How do you grip a loop that offers charged side chains, greasy patches and backbone amides all within a few residues? That is the problem at this site, a loop and its neighbouring helices on a bacterial carboxymuconolactone decarboxylase family protein.

Here is the target: MPNHPRVDAERYAEGVAKYREIYGPDLPLAEHGSSDFFDLMMGHLFGEVWTGEALPVATRRLLVMGVLAAQHEFDTLGIQFSNALRTGELTTDQVREVVIQLIPYVGYPSSGSLFRVSETAIANHGAVK

And here is our starting antibody Fv: VH: EVQLVQSGAEVKKPGSSVKVSCKASGGTFSYYYYSWVRQAPGQGLEWMGGILPIFGIINYAQKFQGRVTITADESTSTAYMELSSLRSEDTAVYYCARINFFSPLILIDSWGQGTLVTVSS VL: NFMLTQPHSVSESPGKTVTISCTRSSGSIGKLYVYWYQQRPGSAPTTVIYRDKNRPSGVPDRFSGSIDSSSNSASLTISGLKTEDEADYYCQSIDDSGTQYVFGGGTKLTVL

Co-folded model of the target and the binder:
């Protein structure tokens, strides 16, 4: 029996491939089997949840953005904007539309951080071109 | 604005250990990958390892496996690299560097000022 | 592990263009991003290119990065050379497992 029983190598590889699609291929990875947390994250979250065919990646990312905004996890939300721009899931106009949609649900007093992280992602994306 | 400040130069004897600190400011500490890179006099850059605290990822270069320990303390926003069983060949400037793969500000990384470690009898 | 091979040195006159290559010995360079660092004498390195071709804020647009999958290489191109560009330049990439970073051997750029 393998000493890494949480996730077999094939499922781990599937999770890594999806993870790299969502966040980019230059992120460091744990060795397979060295961390139960990382193995389960690759195998379950990315290998089973994000690989589901009922919703495309772009739709799943929008859902996650809503949750992050509601939790005031604005730095993490900015990560999603940056990756959505990188992958072409959203245009700069669409990122701004997401912000408009979220303002009434975050509230105007809290929306400054929402605006800051979205406009920062847009500006950085334009500089890349 | 300096974002990574390293501990001061050290002089060590062969066989001892050194622990270099790298205090970070700006951004969310746990979202950065902190690399340790050394440069012996007149030589190129050599990657030693790194840590990404948010996911608990620690990577060690194969050359240093067993001699290097990399840790992070989120409460002080400080990364550490400890190199044991020091030899004269370990005389180098040791840099920390950080890369935010997740930042909406794009991958704006920074390098610490470097820490000279001299190993001599 | 893999290696990243750079020329030991390159030189060119002010105002001209130079290209510094970075060839990956195994695995595909086009599948894992390449970073470029500049190091002036006595100073810590700074990033001039990230994720193959992107410039950090403050890096002049005369610095550009590219990937050539057919030769399994990355290139740093500096146009309109200035004397301030005289430095050592390093490429860096990660291995296919995502656990090992590797630097190229470095290239000394001399501006004559």
């Amino acid at each position: 029996m393998p000493n890494h029983p949480r996730v077999d190598a094939e499922r781990y590889a599937e999770g890594v491939a999806k993870y790299r699609e969502i966040y980019g291929p230059d992120l460091p990875l744990a060795e397979h089997g060295s961390s139960d947390f990382f193995d389960l994250m690759m195998g379950h979250l990315f290998g089973e949840v994000w690989t589901g065919e009922a919703l495309p990646v772009a739709t799943r990312r929008l859902l996650v953005m809503g949750v992050l905004a509601a939790q005031h996890e604005f730095d993490t939300l900015g990560i999603q904007f940056s990756n959505a721009l990188r992958t072409g899931e959203l245009t700069t106009d669409q990122v701004r539309e997401v912000v408009i949609q979220l303002i009434p649900y975050v509230g105007y007093p809290s929306s400054g951080s929402l605006f800051r992280v979205s406009e920062t992602a847009i500006a950085n994306h334009g500089a890349v071109k | 604005e300096v974002q990574l400040v390293q501990s001061g130069a050290e002089v060590k004897k062969p066989g001892s250990s050194v622990k270099v600190s790298c205090k970070a400011s700006g951004g969310t500490f746990s979202y950065y990958y902190y690399s340790w890179v050394r440069q012996a006099p007149g030589q190129g850059l050599e990657w030693m390892g790194g840590i990404l605290p948010i996911f608990g990822i620690i990577n060690y270069a194969q050359k240093f496996q067993g001699r290097v320990t990399i840790t992070a303390d989120e409460s002080t926003s400080t990364a550490y690299m400890e190199l044991s069983s020091l030899r004269s060949e370990d005389t180098a400037v040791y840099y920390c560097a950080r890369i935010n793969f997740f930042s909406p500000l794009i991958l704006i990384d920074s390098w610490g000022q470097g820490t000279l470690v001299t190993v001599s009898s | 592990n893999f290696m990243l091979t750079q020329p030991h040195s390159v030189s060119e006159s002010p105002g001209k263009t130079v290209t510094i290559s970075c060839t990956r010995s195994s695995g595909s360079i086009g599948k894992l991003y390449v970073y470029w660092y500049q190091q002036r004498p006595g100073s810590a390195p700074t990033t001039v290119i990230y994720r193959d071709k992107n410039r950090p804020s403050g890096v002049p647009d005369r610095f550009s990065g590219s990937i050539d999958s057919s030769s399994n290489s990355a290139s740093l191109t500096i146009s309109g050379l200035k004397t301030e560009d005289e430095a050592d330049y390093y490429c860096q990439s990660i291995d296919d497992s995502g656990t090992q970073y590797v630097f190229g051997g470095g290239t000394k750029l001399t501006v004559l």

Every structure and binding effect I describe comes from computer prediction, with no laboratory measurement behind it. Binder residues carry HC or LC, for heavy or light chain, and are numbered sequentially along each chain; unlabelled residues are the target's. We compare each variant with its parent, the best design so far.

We begin with LC T99Y, in the third light-chain loop, where the threonine rests against E31. Predicted binding holds about steady, so the parent stays. The tyrosine spreads across L29, A30 and E31 and hydrogen bonds to the H32 backbone, but heavy-chain contacts with D26, L27 and L29 disappear. The gains and losses may cancel.

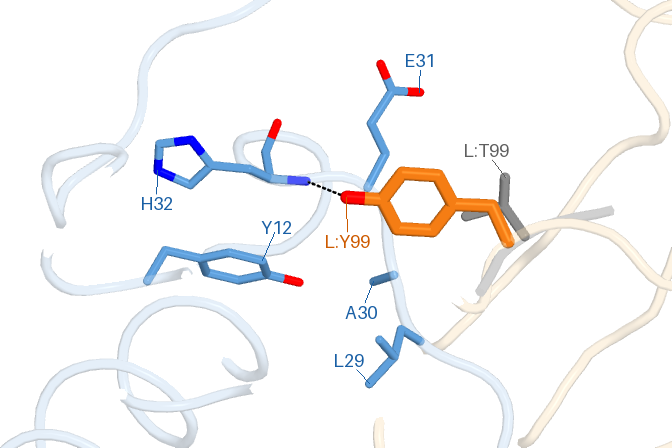
LC T99Y, with the old side chain in gray, the new one in orange, and target residues Y12 and L29 to H32 in blue. These views use one predicted model apiece and draw its polar contacts as dashes; the discussion ignores those that don't recur across predictions.

In the same loop, LC D96P replaces an aspartate whose backbone hydrogen bonds to R20. With this mutation, the binder is expected to bind about as tightly, and we keep the aspartate. Proline preserves the bond, plausibly because it needs only a backbone carbonyl.

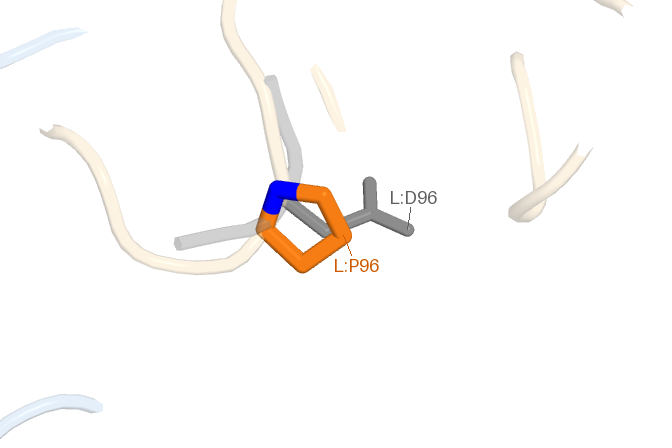
LC D96P, with no target residue near enough to draw.

LC L32G removes a leucine that leans on P25 from the first light-chain loop. The predicted outlook for binding is positive, and this variant becomes the parent. Glycine only grazes R20 and P25, but its surroundings rearrange. The LC K31 backbone now bonds to R20 in place of LC D96, LC I94 meets D26, and HC F55 meets F38, while some heavy-chain packing on D26 and L27 goes. Perhaps losing the bulk lets the loops settle better.

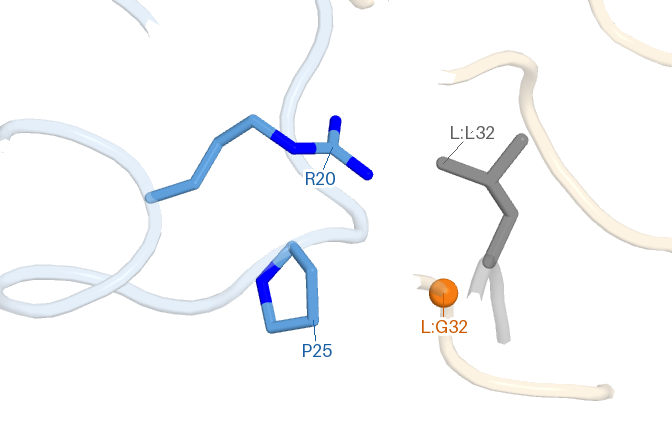
LC L32G beside target residues R20 and P25.

Over in the second heavy-chain loop, HC I57W replaces an isoleucine lying against L29, A30 and F38. The binder with tryptophan is predicted to roughly match the parent, which we retain. The ring keeps those partners, adds P28 and bonds to the L29 backbone. The contacts alone do not explain why this earns nothing.

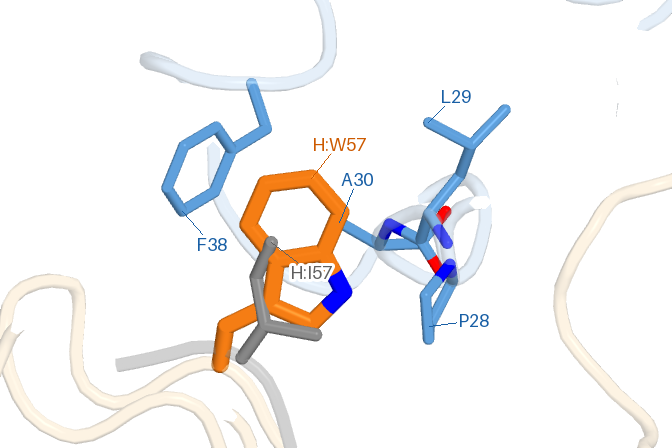
HC I57W with target residues P28, L29, A30 and F38.

Now take LC T99I. In the current parent, this threonine both touches E31 and hydrogen bonds to it. The variant is expected to show weaker binding, so we drop it. Isoleucine contacts A30 and E31 but has no hydroxyl to offer, and light-chain bonds to R20 and the D26 backbone also vanish. Those polar losses probably outweigh some new heavy-chain contacts.

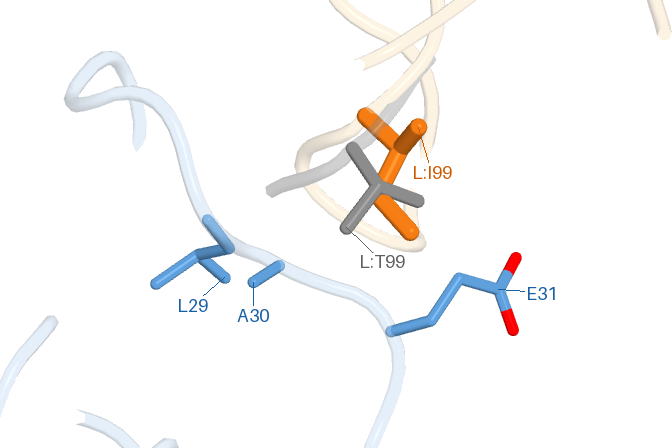
LC T99I with target residues L29, A30 and E31.

LC K53V changes a lysine in the second light-chain loop that just brushes V128. Computed binding is essentially unchanged, and the lysine stays. Valine finds no lasting partner, which suggests that this position contributes little.

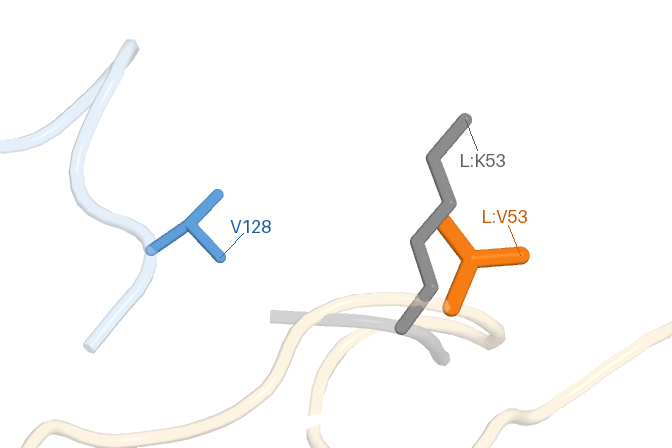
LC K53V near target residue V128.

HC Y33V shrinks a tyrosine in the first heavy-chain loop that sits against P28. With valine, the binder is expected to hold on about as tightly, and the parent stands. Valine still reaches P28, so a small nonpolar surface may be enough here.

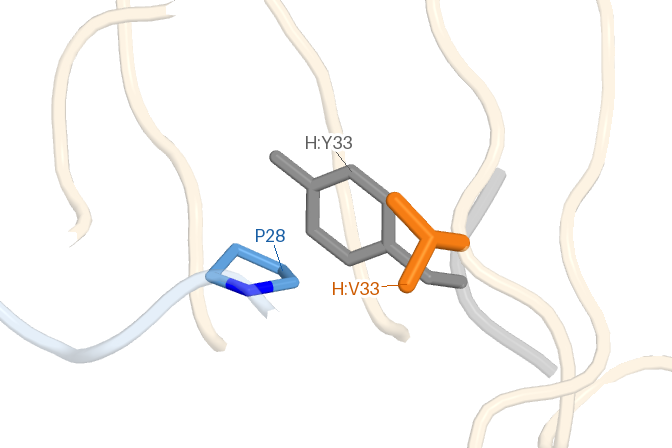
HC Y33V beside target residue P28.

Back in the third light-chain loop, LC G98V puts a side chain on a glycine whose backbone hydrogen bonds to that of L29. The computed outlook is negative, and we keep glycine. Valine loses that bond and only skims R20, while LC T99 shifts toward P28 and L29 and the bonds to R20 reshuffle. Branching so close to the backbone may force the loop into a less suitable shape.

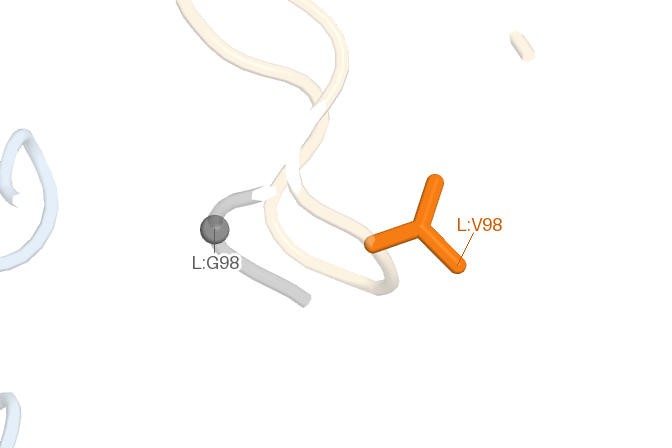
LC G98V, with the old binder overlaid on the new pose and no target residue near enough to draw.

LC R51G removes an arginine in the second light-chain loop that forms a salt bridge with D26 but also lies near the positive R86. This binder is predicted to underperform the parent by a wide margin, so the arginine stays. Glycine makes no stable contact, and LC Y35 stops packing against D26 too. Apparently, holding that aspartate is worth much more than relieving any repulsion.

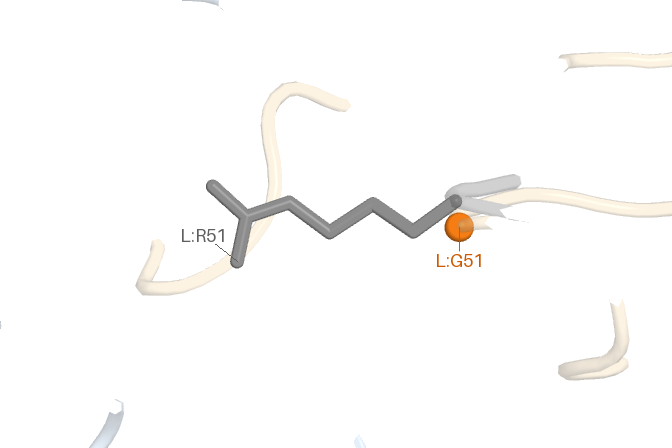
LC R51G, with the old binder overlaid on the new pose and no target residue near enough to draw.

In the third heavy-chain loop, HC L105I swaps a leucine touching N124 for its isomer. The variant is expected to show stronger binding, and it becomes the parent. Isoleucine touches the same residue, so the contacts do not explain the gain, though a subtly better fit against the helix is possible.

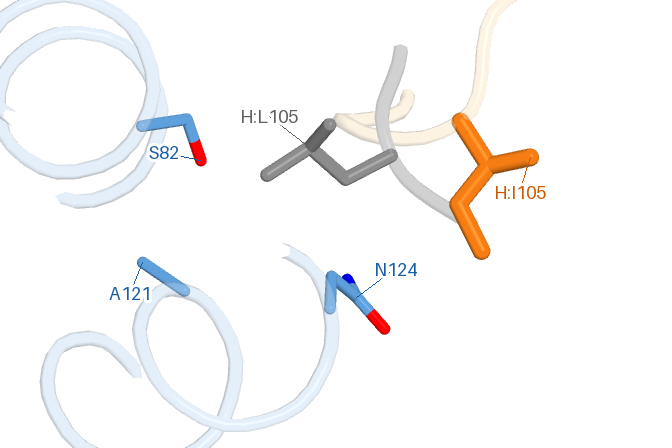
HC L105I with target residues S82, A121 and N124.

HC F55Y adds a hydroxyl to a ring in the second heavy-chain loop that rests on F38. Modelled binding stays about level, and we keep phenylalanine. Tyrosine also rests on F38, so the ring they share presumably does the work.

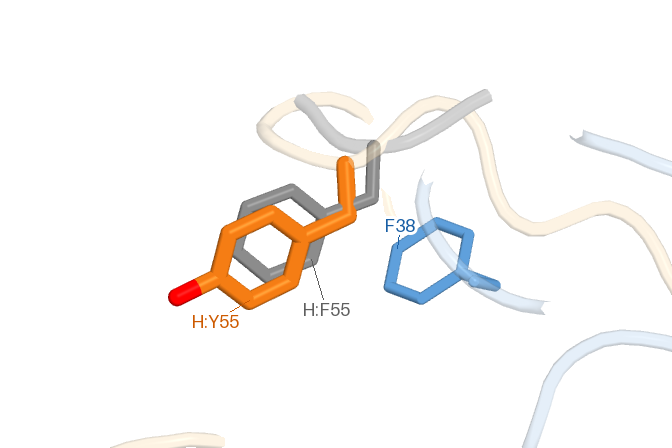
HC F55Y beside target residue F38.

LC G98N returns us to the glycine that pairs with the L29 backbone. With asparagine, the binder is expected to bind more tightly, and we carry it forward. The backbone pairing survives, while the new side chain lies against R20 and L29 and hydrogen bonds to both R20 and the L27 backbone. Nearby, LC Y33 and LC R51 gain bonds to the backbones of P25 and Y23, respectively. Asparagine tolerates backbone shapes that suit glycine and strain valine, which may let it add polar contacts without distorting the loop.

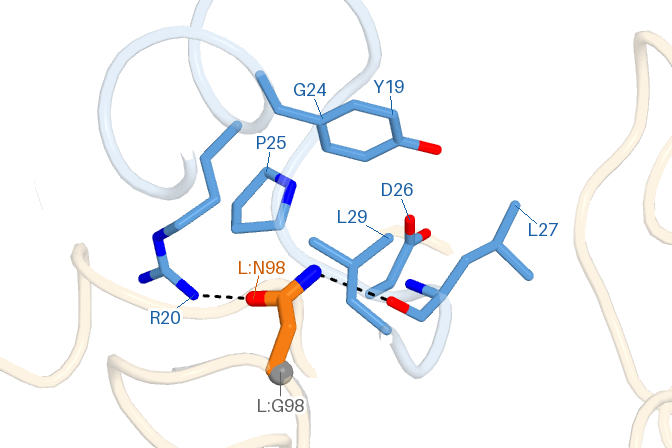
LC G98N among target residues Y19, R20, G24 to L27, and L29.

Next door, LC T99S takes a methyl group off the threonine resting against E31. The predicted outlook is strongly negative, and threonine stays. Serine leaves E31 for P28 and the L29 backbone, while the LC K31 bond to R20, the LC Y33 bond to P25 and the HC I57 contact with L29 all go. Tyrosine and isoleucine, tried in earlier parents, both stayed on E31 and cost less or nothing, so that contact may help keep the loop in register.

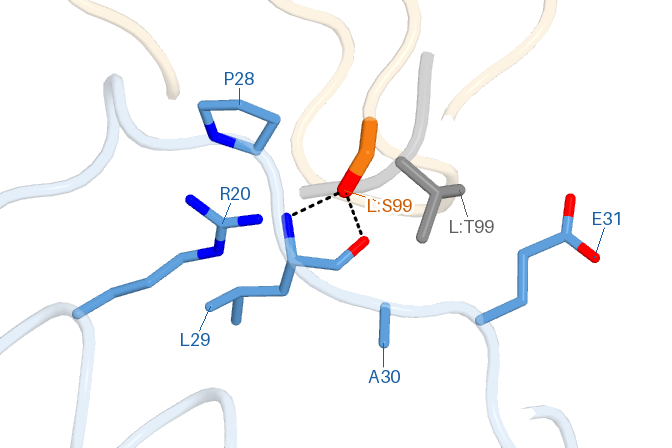
LC T99S with target residues R20 and P28 to E31.

LC N98L puts a similarly sized hydrocarbon in place of the amide that bonds to R20 and the L27 backbone. The binder with leucine is predicted to underperform the parent, so we keep asparagine. Leucine retains the L29 backbone pairing and nestles against V16, Y19, P25 and L29, but the side-chain hydrogen bonds are gone, as is the LC D95 bond to R20. Extra greasy contact seems a poor trade for them.

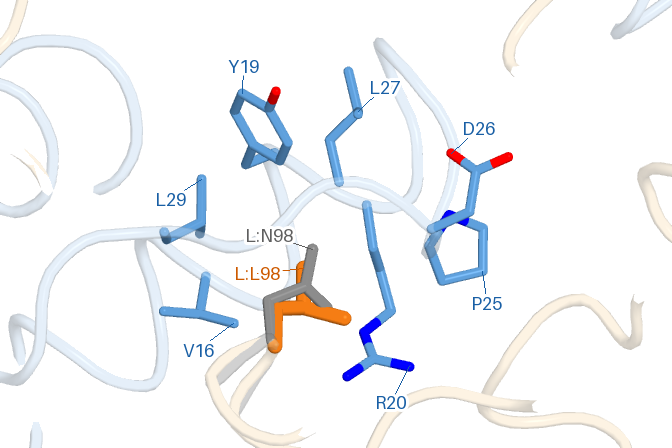
LC N98L among target residues V16, Y19, R20, P25 to L27, and L29.

That leaves LC L32G/G98N with HC L105I as the best design overall. It is predicted to bind far better than the starting antibody, and its interface is modelled with confidence.

Here is its sequence: VH: EVQLVQSGAEVKKPGSSVKVSCKASGGTFSYYYYSWVRQAPGQGLEWMGGILPIFGIINYAQKFQGRVTITADESTSTAYMELSSLRSEDTAVYYCARINFFSPIILIDSWGQGTLVTVSS VL: NFMLTQPHSVSESPGKTVTISCTRSSGSIGKGYVYWYQQRPGSAPTTVIYRDKNRPSGVPDRFSGSIDSSSNSASLTISGLKTEDEADYYCQSIDDSNTQYVFGGGTKLTVL

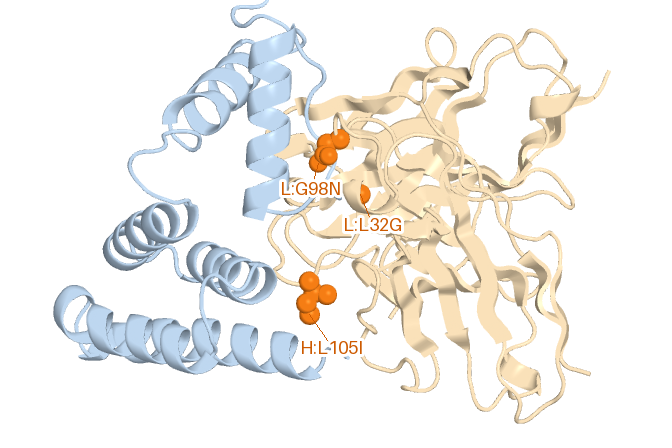
The final complex, with the target in pale blue, the binder in pale orange, and side chains that differ from the start as orange spheres.

So what does this target want? The predictions favor a light chain that meets the stretch from R20 to E31 with well-placed polar groups. They favor arginine at LC 51 to pair with D26, alongside hydrogen bonds from LC Y35 and LC Y101. They favor asparagine at LC 98 to engage R20 and the loop backbone, and threonine at LC 99 against E31, although tyrosine is tolerated there in the starting design. Glycine is preferred to leucine at LC 32.

On the heavy chain, the predictions favor isoleucine over leucine at HC 105, against N124. HC 33, HC 55 and HC 57 supply nonpolar surface for P28, L29 and F38, and each accepts the alternative we have seen. What they warn against is stripping away the salt bridge, putting valine or leucine at LC 98, and assuming that serine or isoleucine can stand in for threonine at LC 99.